# Designing a nanobody against a SEA domain-containing protein

The target was a SEA domain-containing protein from the Patescibacteria group.

Target sequence: MNMTKLLKQGDFFKSSDLSLAVTISLWFPLDLIDKTNPKRAEFIFKREQGLDELVESYWSGKLRIEPKQFTSQMRIIKSRLYEN

Starting nanobody, numbered sequentially: QVQLVESGGGLVQAGGSLRLSCAASRSISNFLIMGWYRQAPGKQRELVADIIGEDNTRYADSVKGRFTIARDNAKNTAYLQMNSLKPEDTAVYYCNALPPLRRGERLWGQGTQVTVSS

This is the structural model for those sequences.
């Protein structure tokens, strides 16, 4: 059984939207926070199956997330964003 | 650790129906994805159907109108209803799930054989 074939894509999704990045990070690893522009961090994720559909569901208003899970993850992502 | 166990496969004549079940050993209520892939001998594994979130369903073109995917969070189970089966549907069918990262990595079942005789 070939369990690993679904993970070979090197394509990336990037966004400076904190709430979207927190949402994606509940299911997909945050690969990198690009702070090259100090006024606008970019959150970078490797594209995997389901990520683009999650992003579409987020923008279309169809995604549901338990509020404490979201706020807890927000704290984690903000901690990574502001660390030196 | 969450495990996925498929059931419901077997031998069926063309035109027949089968219902596959994928039971998870723990709650699936916060899983983003539940789905089914299949692999025939000598071919690459392909998506058959998945549900993203509560109701965002996708189907391979070759199964649209014949297969229906559903998830039942109360039973921790996803279902694939397969109607009007064709010999071309013969494959090993694998359940696939994406839990939240804090609960683990993407999960695969062991597979269940579906054989459609003409």
């Amino acid at each position: 059984m070939n369990m690993t074939k679904l993970l070979k894509q090197g394509d990336f999704f990037k966004s400076s939207d904190l709430s979207l990045a927190v949402t994606i990070s509940l299911w997909f690893p945050l690969d990198l926070i690009d702070k090259t522009n100090p006024k606008r961090a970019e959150f970078i994720f490797k594209r995997e199956q389901g990520l683009d559909e999650l992003v579409e569901s987020y923008w279309s208003g169809k995604l549901r997330i338990e509020p404490k899970q979201f706020t807890s993850q927000m704290r984690i992502i903000k901690s990574r964003l502001y660390e030196n | 650790q969450v495990q996925l166990v498929e059931s419901g496969g077997g031998l069926v004549q063309a035109g027949g129906s089968l219902r596959l079940s994928c039971a998870a050993s723990r709650s699936i209520s916060n899983f983003l994805i539940m789905g089914w892939y299949r692999q025939a001998p000598g071919k690459q594994r392909e998506l058959v159907a998945d549900i993203i979130g509560e109701d965002n369903t996708r189907y391979a073109d070759s199964v649209k109108g014949r297969f229906t995917i559903a998830r039942d969070n109360a039973k921790n189970t996803a279902y694939l209803q397969m109607n009007s089966l064709k010999p071309e549907d013969t494959a090993v069918y694998y359940c696939n799930a994406l839990p939240p990262l804090r609960r683990g990595e993407r999960l695969w079942g062991q597979g269940t054989q579906v054989t459609v005789s003409s």

All structures and shifts in binding described here were computed, and none was confirmed by measurement.

## The loops facing target Gln49 and Phe28

Round 1 checked R58K + R102N in silico, and the pair looked like a wash. In the binder's CDR2, Arg58 had packed against target Glu53 and formed a salt bridge with it, whereas lysine only grazed Glu53 and Gln49. In CDR3, Asn102 lost arginine's faint contact with target Gln69. The binder shifted, exchanging some packing contacts for others, which may have offset the lost bridge. The starting design remained the parent sequence.

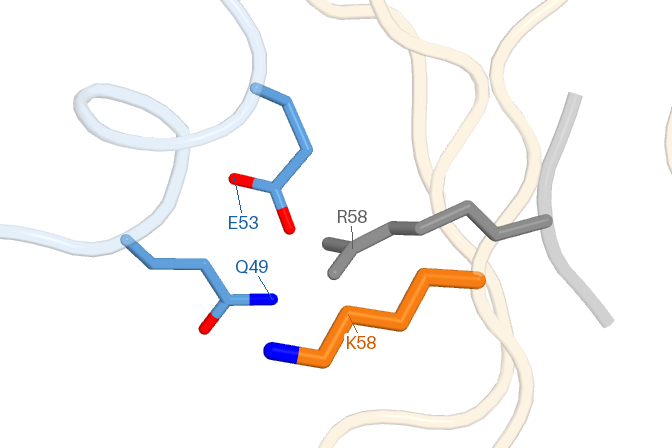
R58K near target Gln49 and Glu53, with the old side chain in gray, the new one in orange and target residues in blue. In every panel, a dashed line is a polar contact in that particular model; some don't hold up in repeat predictions, and the text doesn't count them.

In round 2, I33L + N96V was expected to weaken binding. The binder's Ile33, in CDR1, had brushed target Gln49 and Gly50, while its Asn96, in CDR3, had no stable contact. The variant could not be placed reliably, and neither change could be blamed alone.

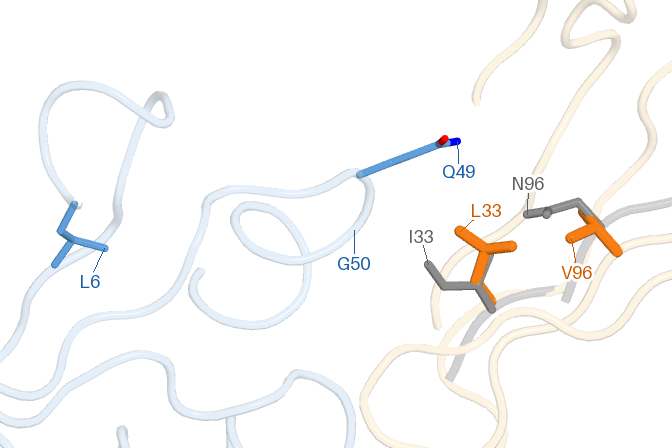
I33L + N96V, with target Leu6, Gln49 and Gly50.

What L98V did in round 3 was reduce predicted binding. Leu98, in CDR3, had rested against target Phe28. The new pose was uncertain, but the shorter valine may have failed to reach that ring.

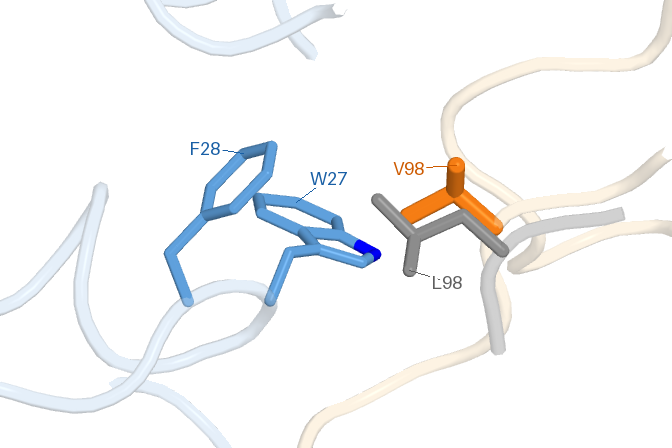
L98V beside target Trp27 and Phe28.

The predicted consequence of L101Q, in round 4, was weakened binding. Leu101 of CDR3 had lain against target Trp27, Phe28 and Pro29, with a backbone-to-backbone hydrogen bond to target Leu26. No dependable pose emerged for glutamine, whose polar amide probably suited this hydrophobic patch poorly.

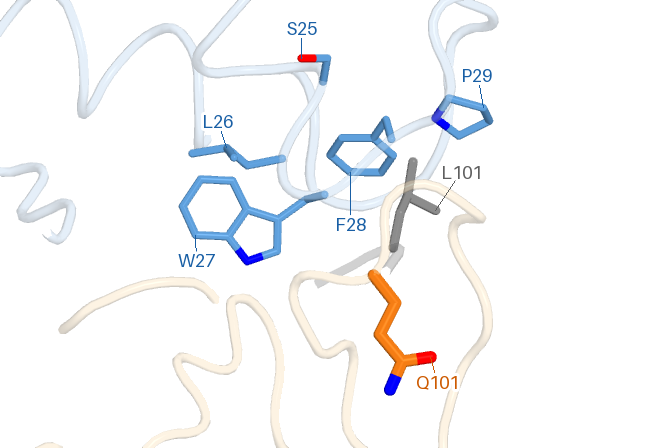
L101Q with the target segment from Ser25 to Pro29.

Round 5 modelled I33D, which looked like a downgrade. The binder's Ile33 had made only light contact with target Gln49 and Gly50, and the variant's placement was unclear. Partly burying a charge may have been costly.

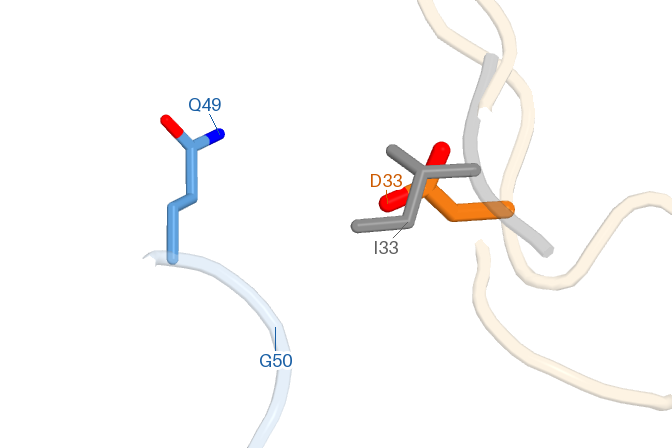
I33D near target Gln49 and Gly50.

## The surface around target Glu53 and Trp27

In round 6, N56T + R102Q was expected to weaken binding. The binder's Asn56, in CDR2, had skimmed target Ser57, and its Arg102 had skimmed target Gln69; neither replacement kept a stable contact. The pose moved, with binder Arg58 trading its packing on target Glu53 for Gln49, and binder Leu101 trading Trp27 for Gln69. Neither change was tested alone.

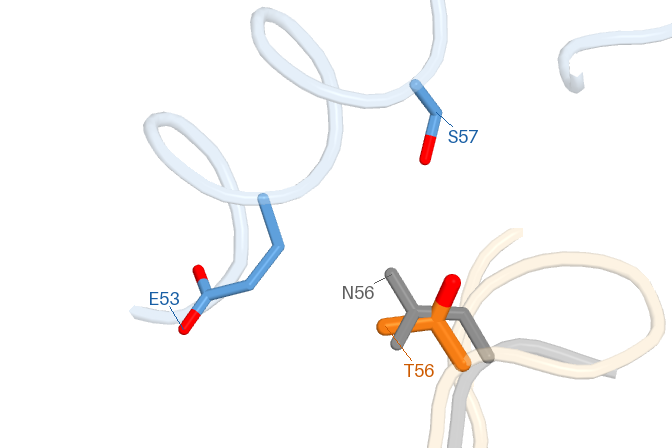
N56T near target Glu53 and Ser57.

What P99L did in round 7 was sharply reduce predicted binding. Pro99 had only grazed target Trp27, and the variant had no trustworthy pose, so contacts explained little. Proline restricts the backbone and may have held CDR3 in shape.

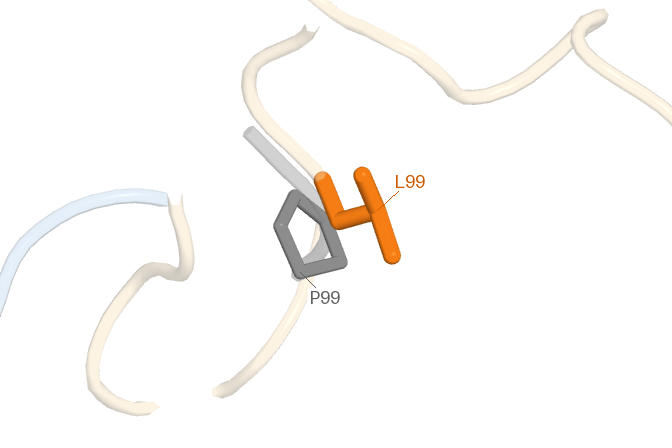
P99L, with no target residue close enough to be drawn.

The computed consequence of F31L + L98I, in round 8, was weakened binding. The binder's Phe31, in CDR1, had lightly touched target Trp27, and its Leu98 had packed against Phe28. The new arrangement was uncertain. Isoleucine branches near the backbone, as valine does, but its effect could not be separated from that of F31L.

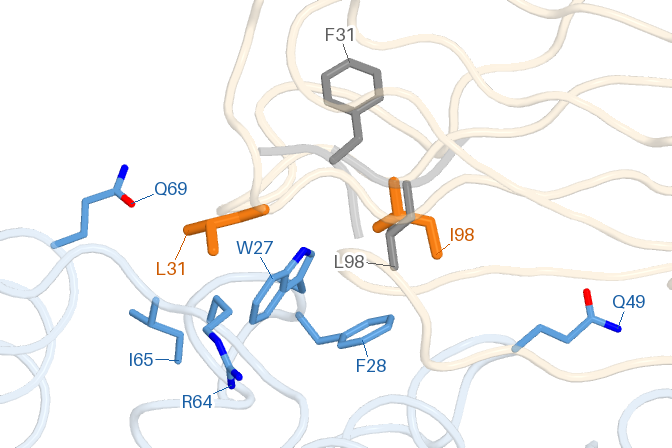
F31L + L98I, with target residues including Trp27, Phe28 and Gln49.

Round 9 checked L32W in silico, and it looked like a large downgrade. Leu32, in CDR1, had nestled against target Trp27, Phe28 and Leu54. Tryptophan gave no reliable pose, plausibly because its double ring was too bulky for that space.

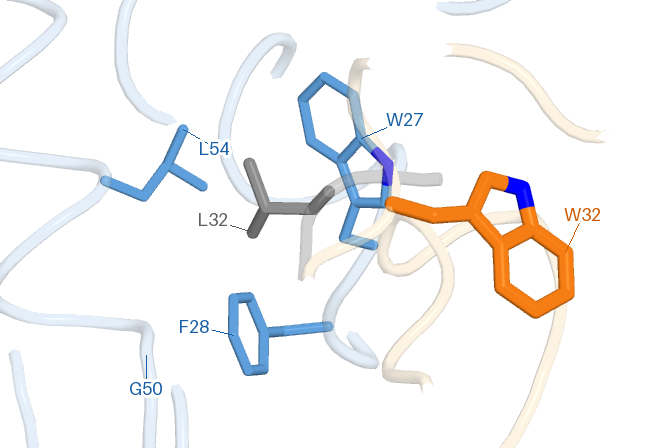
L32W laid onto the earlier pose, with target Trp27, Phe28, Gly50 and Leu54.

In round 10, N30D was expected to improve binding. Both asparagine and aspartate at this CDR1 position made a backbone hydrogen bond to target Trp27. Elsewhere, binder Pro100 gained packing on Trp27, while framework Tyr37 lost packing on target Gln49. The change added a negative charge with little difference in shape, though the contacts did not clearly explain the gain. This variant became the parent sequence.

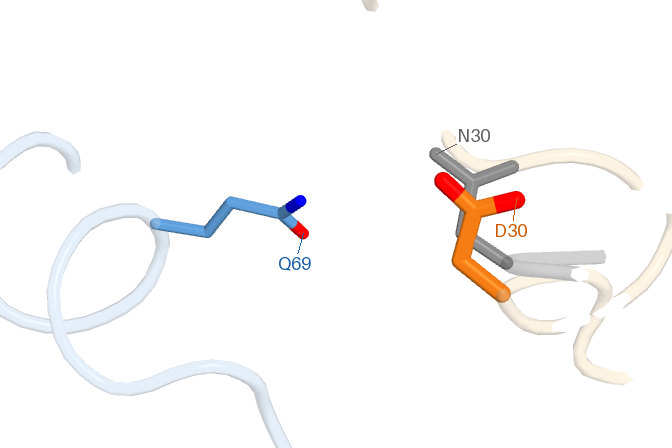
N30D near target Gln69.

## CDR2 and the middle of CDR3

What G53L did in round 11 was boost predicted binding. The binder's Gly53, in CDR2, had no stable contact, whereas leucine reached lightly to target Glu53, Leu54, Ser57 and Leu63. Binder Leu32 and Ile52 gained packing on target Gly50, and binder Leu101 moved from Trp27, Phe28 and Pro29 to Gln69. The added side chain probably covered a partly hydrophobic surface that glycine had left bare. G53L joined N30D in the parent sequence.

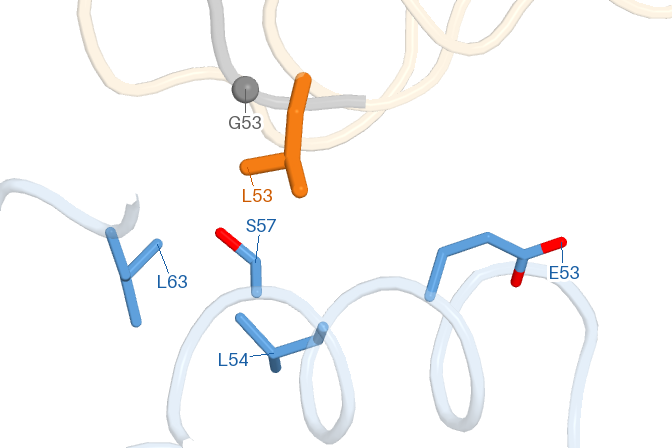
G53L facing target Glu53, Leu54, Ser57 and Leu63.

The predicted consequence of G104R, in round 12, was weakened binding. Gly104 of CDR3 had lain just within reach of target Trp27 and Pro29, but arginine made no lasting contact. Binder Leu101 swung back from Gln69 to its earlier partners. The loop may have needed glycine's small size or flexibility.

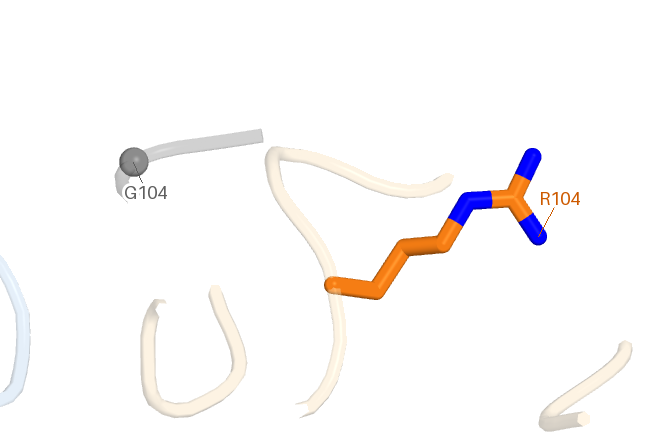
G104R, with the old binder laid onto the new pose and no target residue close enough to be drawn.

Round 13 modelled I52L + L98A, which looked like a major downgrade. In CDR2, Leu52 kept isoleucine's packing on target Gly50 and Glu53 and added Leu54. The binder's Leu98 had by now packed against both target Trp27 and Phe28, but alanine barely reached Trp27. Binder Leu32 also lost Gly50, and Leu101 again left Gln69. Lost cover over the aromatic rings was the likelier cause, although the pairing left this unproven.

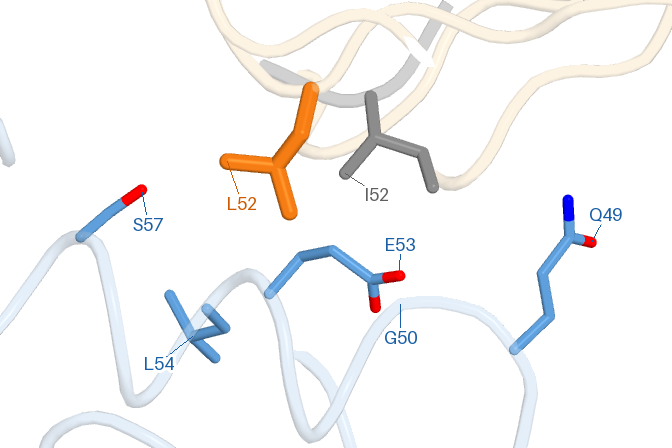
I52L with target Gln49, Gly50, Glu53, Leu54 and Ser57.

In round 14, P100M was expected to leave binding about as it was. Pro100 of CDR3 had packed against target Trp27, and the longer methionine added Leu26 and Gln69. Neighbouring binder Leu101 lost Gln69, so the gain and loss may have cancelled. Proline stayed.

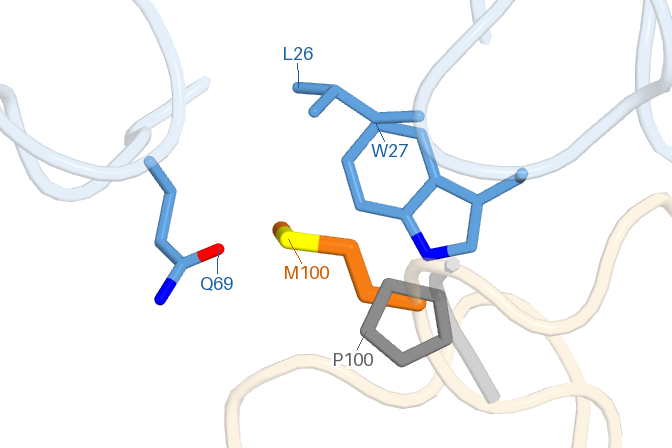
P100M beside target Leu26, Trp27 and Gln69.

What R58K + R103G did in round 15 was boost predicted binding. In this parent sequence, Arg58 only brushed target Gln49, and lysine made no stable contact. At CDR3 position 103, both arginine and glycine grazed target Pro29. The contacts did not account for the gain, and neither change could take sole credit. Unlike in round 1, however, Arg58 had no salt bridge to lose. Both changes entered the parent sequence.

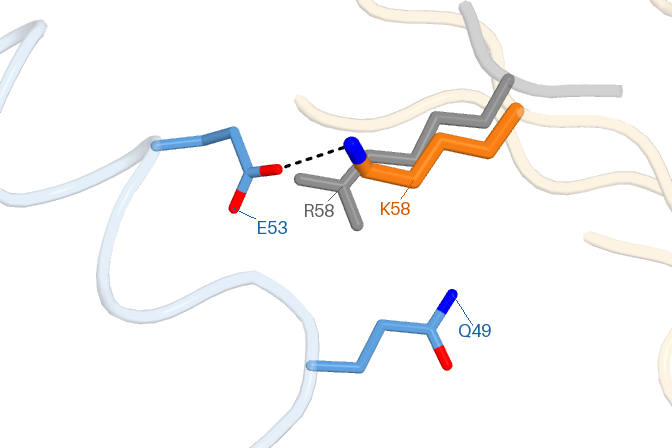
R58K near target Gln49 and Glu53.

## The hydrophobic surface from target Trp27 to Leu63

The computed consequence of L98F, in round 16, was preserved binding. Like leucine, phenylalanine packed against target Trp27 and Phe28. Binder Leu53 gained packing on target Glu53, and binder Gly104 formed a backbone-to-backbone hydrogen bond with Trp27, without a net benefit. The site apparently accepted either large hydrophobic side chain, and leucine was retained.

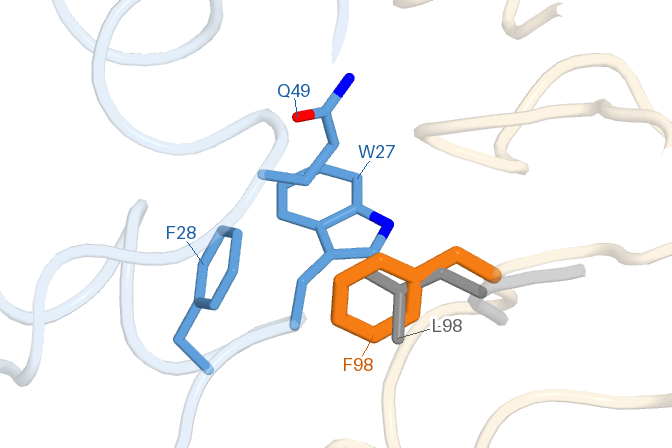
L98F beside target Trp27, Phe28 and Gln49.

Round 17 checked L32V in silico, and it looked like a severe downgrade. The binder's Leu32 had bridged target Trp27, Phe28, Gly50 and Leu54, whereas valine kept only Trp27. New packing between binder Leu53 and target Glu53 did not compensate. Valine was presumably too short to fill the space.

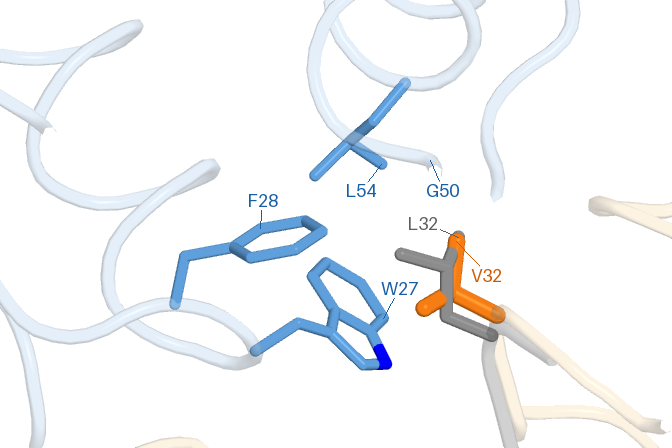
L32V with target Trp27, Phe28, Gly50 and Leu54.

In round 18, L53N was expected to weaken binding greatly. Asparagine replaced binder Leu53's light contacts with a hydrogen bond to target Ser57, and binder Arg106 gained one to the backbone of target Gln49. Polar groups must shed water to form such bonds, so these probably repaid less than leucine's nonpolar cover near target Leu54 and Leu63.

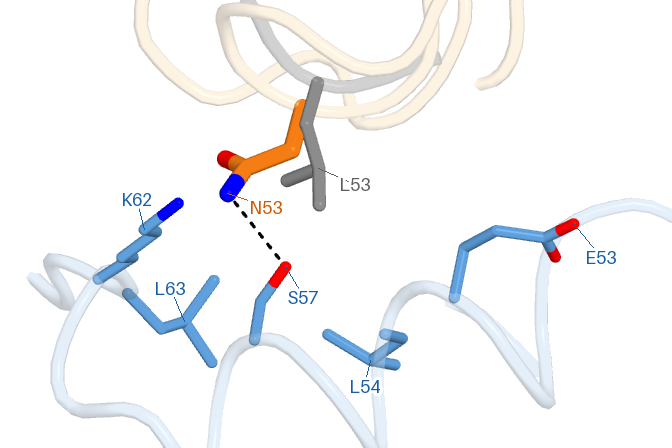
L53N with target Glu53, Leu54, Ser57, Lys62 and Leu63.

What L32I did in round 19 was reduce predicted binding. Isoleucine kept binder Leu32's packing on target Trp27 and Phe28 but lost Gly50 and Leu54, while binder Leu53 gained packing on target Glu53. Because these isomers share a size, the result suggested that shape mattered too.

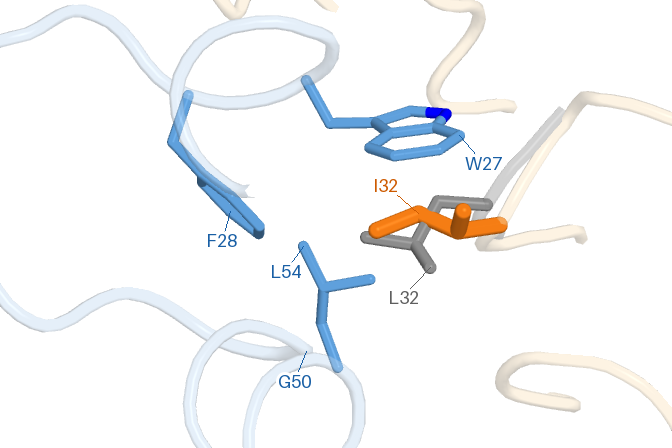
L32I with target Trp27, Phe28, Gly50 and Leu54.

## What the target wants from a binder

The best design carried N30D + G53L + R58K + R103G. It was predicted to bind far better than the starting nanobody, with a confidently modelled interface.

Final sequence: QVQLVESGGGLVQAGGSLRLSCAASRSISDFLIMGWYRQAPGKQRELVADIILEDNTKYADSVKGRFTIARDNAKNTAYLQMNSLKPEDTAVYYCNALPPLRGGERLWGQGTQVTVSS

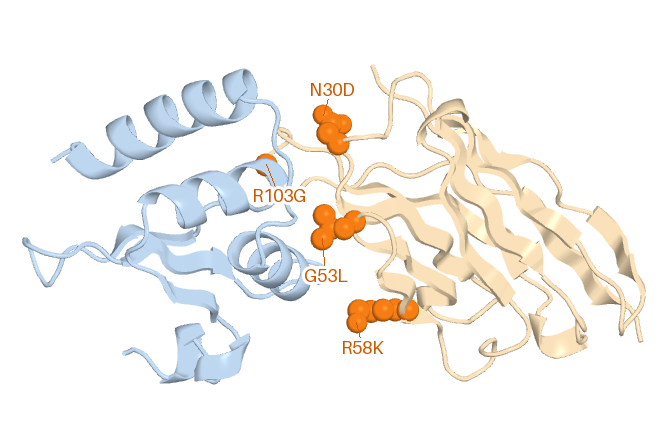
The final complex, with the target in pale blue, the binder in pale orange and side chains that differ from the start as orange spheres.

The predictions favored hydrophobic cover over target Trp27 and Phe28. Binder position 32 called for leucine, which also reached target Gly50 and Leu54. Position 98 accepted leucine or phenylalanine, and position 100 proline or methionine. Leucine was preferred to glutamine at 101, where it finally packed against target Leu26 and Gln69 and made a backbone hydrogen bond to Leu26. In CDR2, leucine at 53 outperformed both glycine and asparagine, beside Ile52, which packed against target Gly50 and Glu53.

Around this core, the models favored aspartate at binder position 30, which in the final complex hydrogen-bonded to target Gln69 and, through a backbone bond, to Trp27. Binder Ile33 packed against target Gln49, binder Asp50 hydrogen-bonded to that same residue, and binder Asn56 rested on target Glu53. The original salt bridge from binder Arg58 appeared dispensable.

The predictions argued against enlarging, shortening or rebranching binder Leu32, shrinking Leu98, placing aspartate at 33, or putting polar amides at 53 and 101. They also favored keeping Pro99 and Gly104, which hardly touched the target but may have shaped CDR3.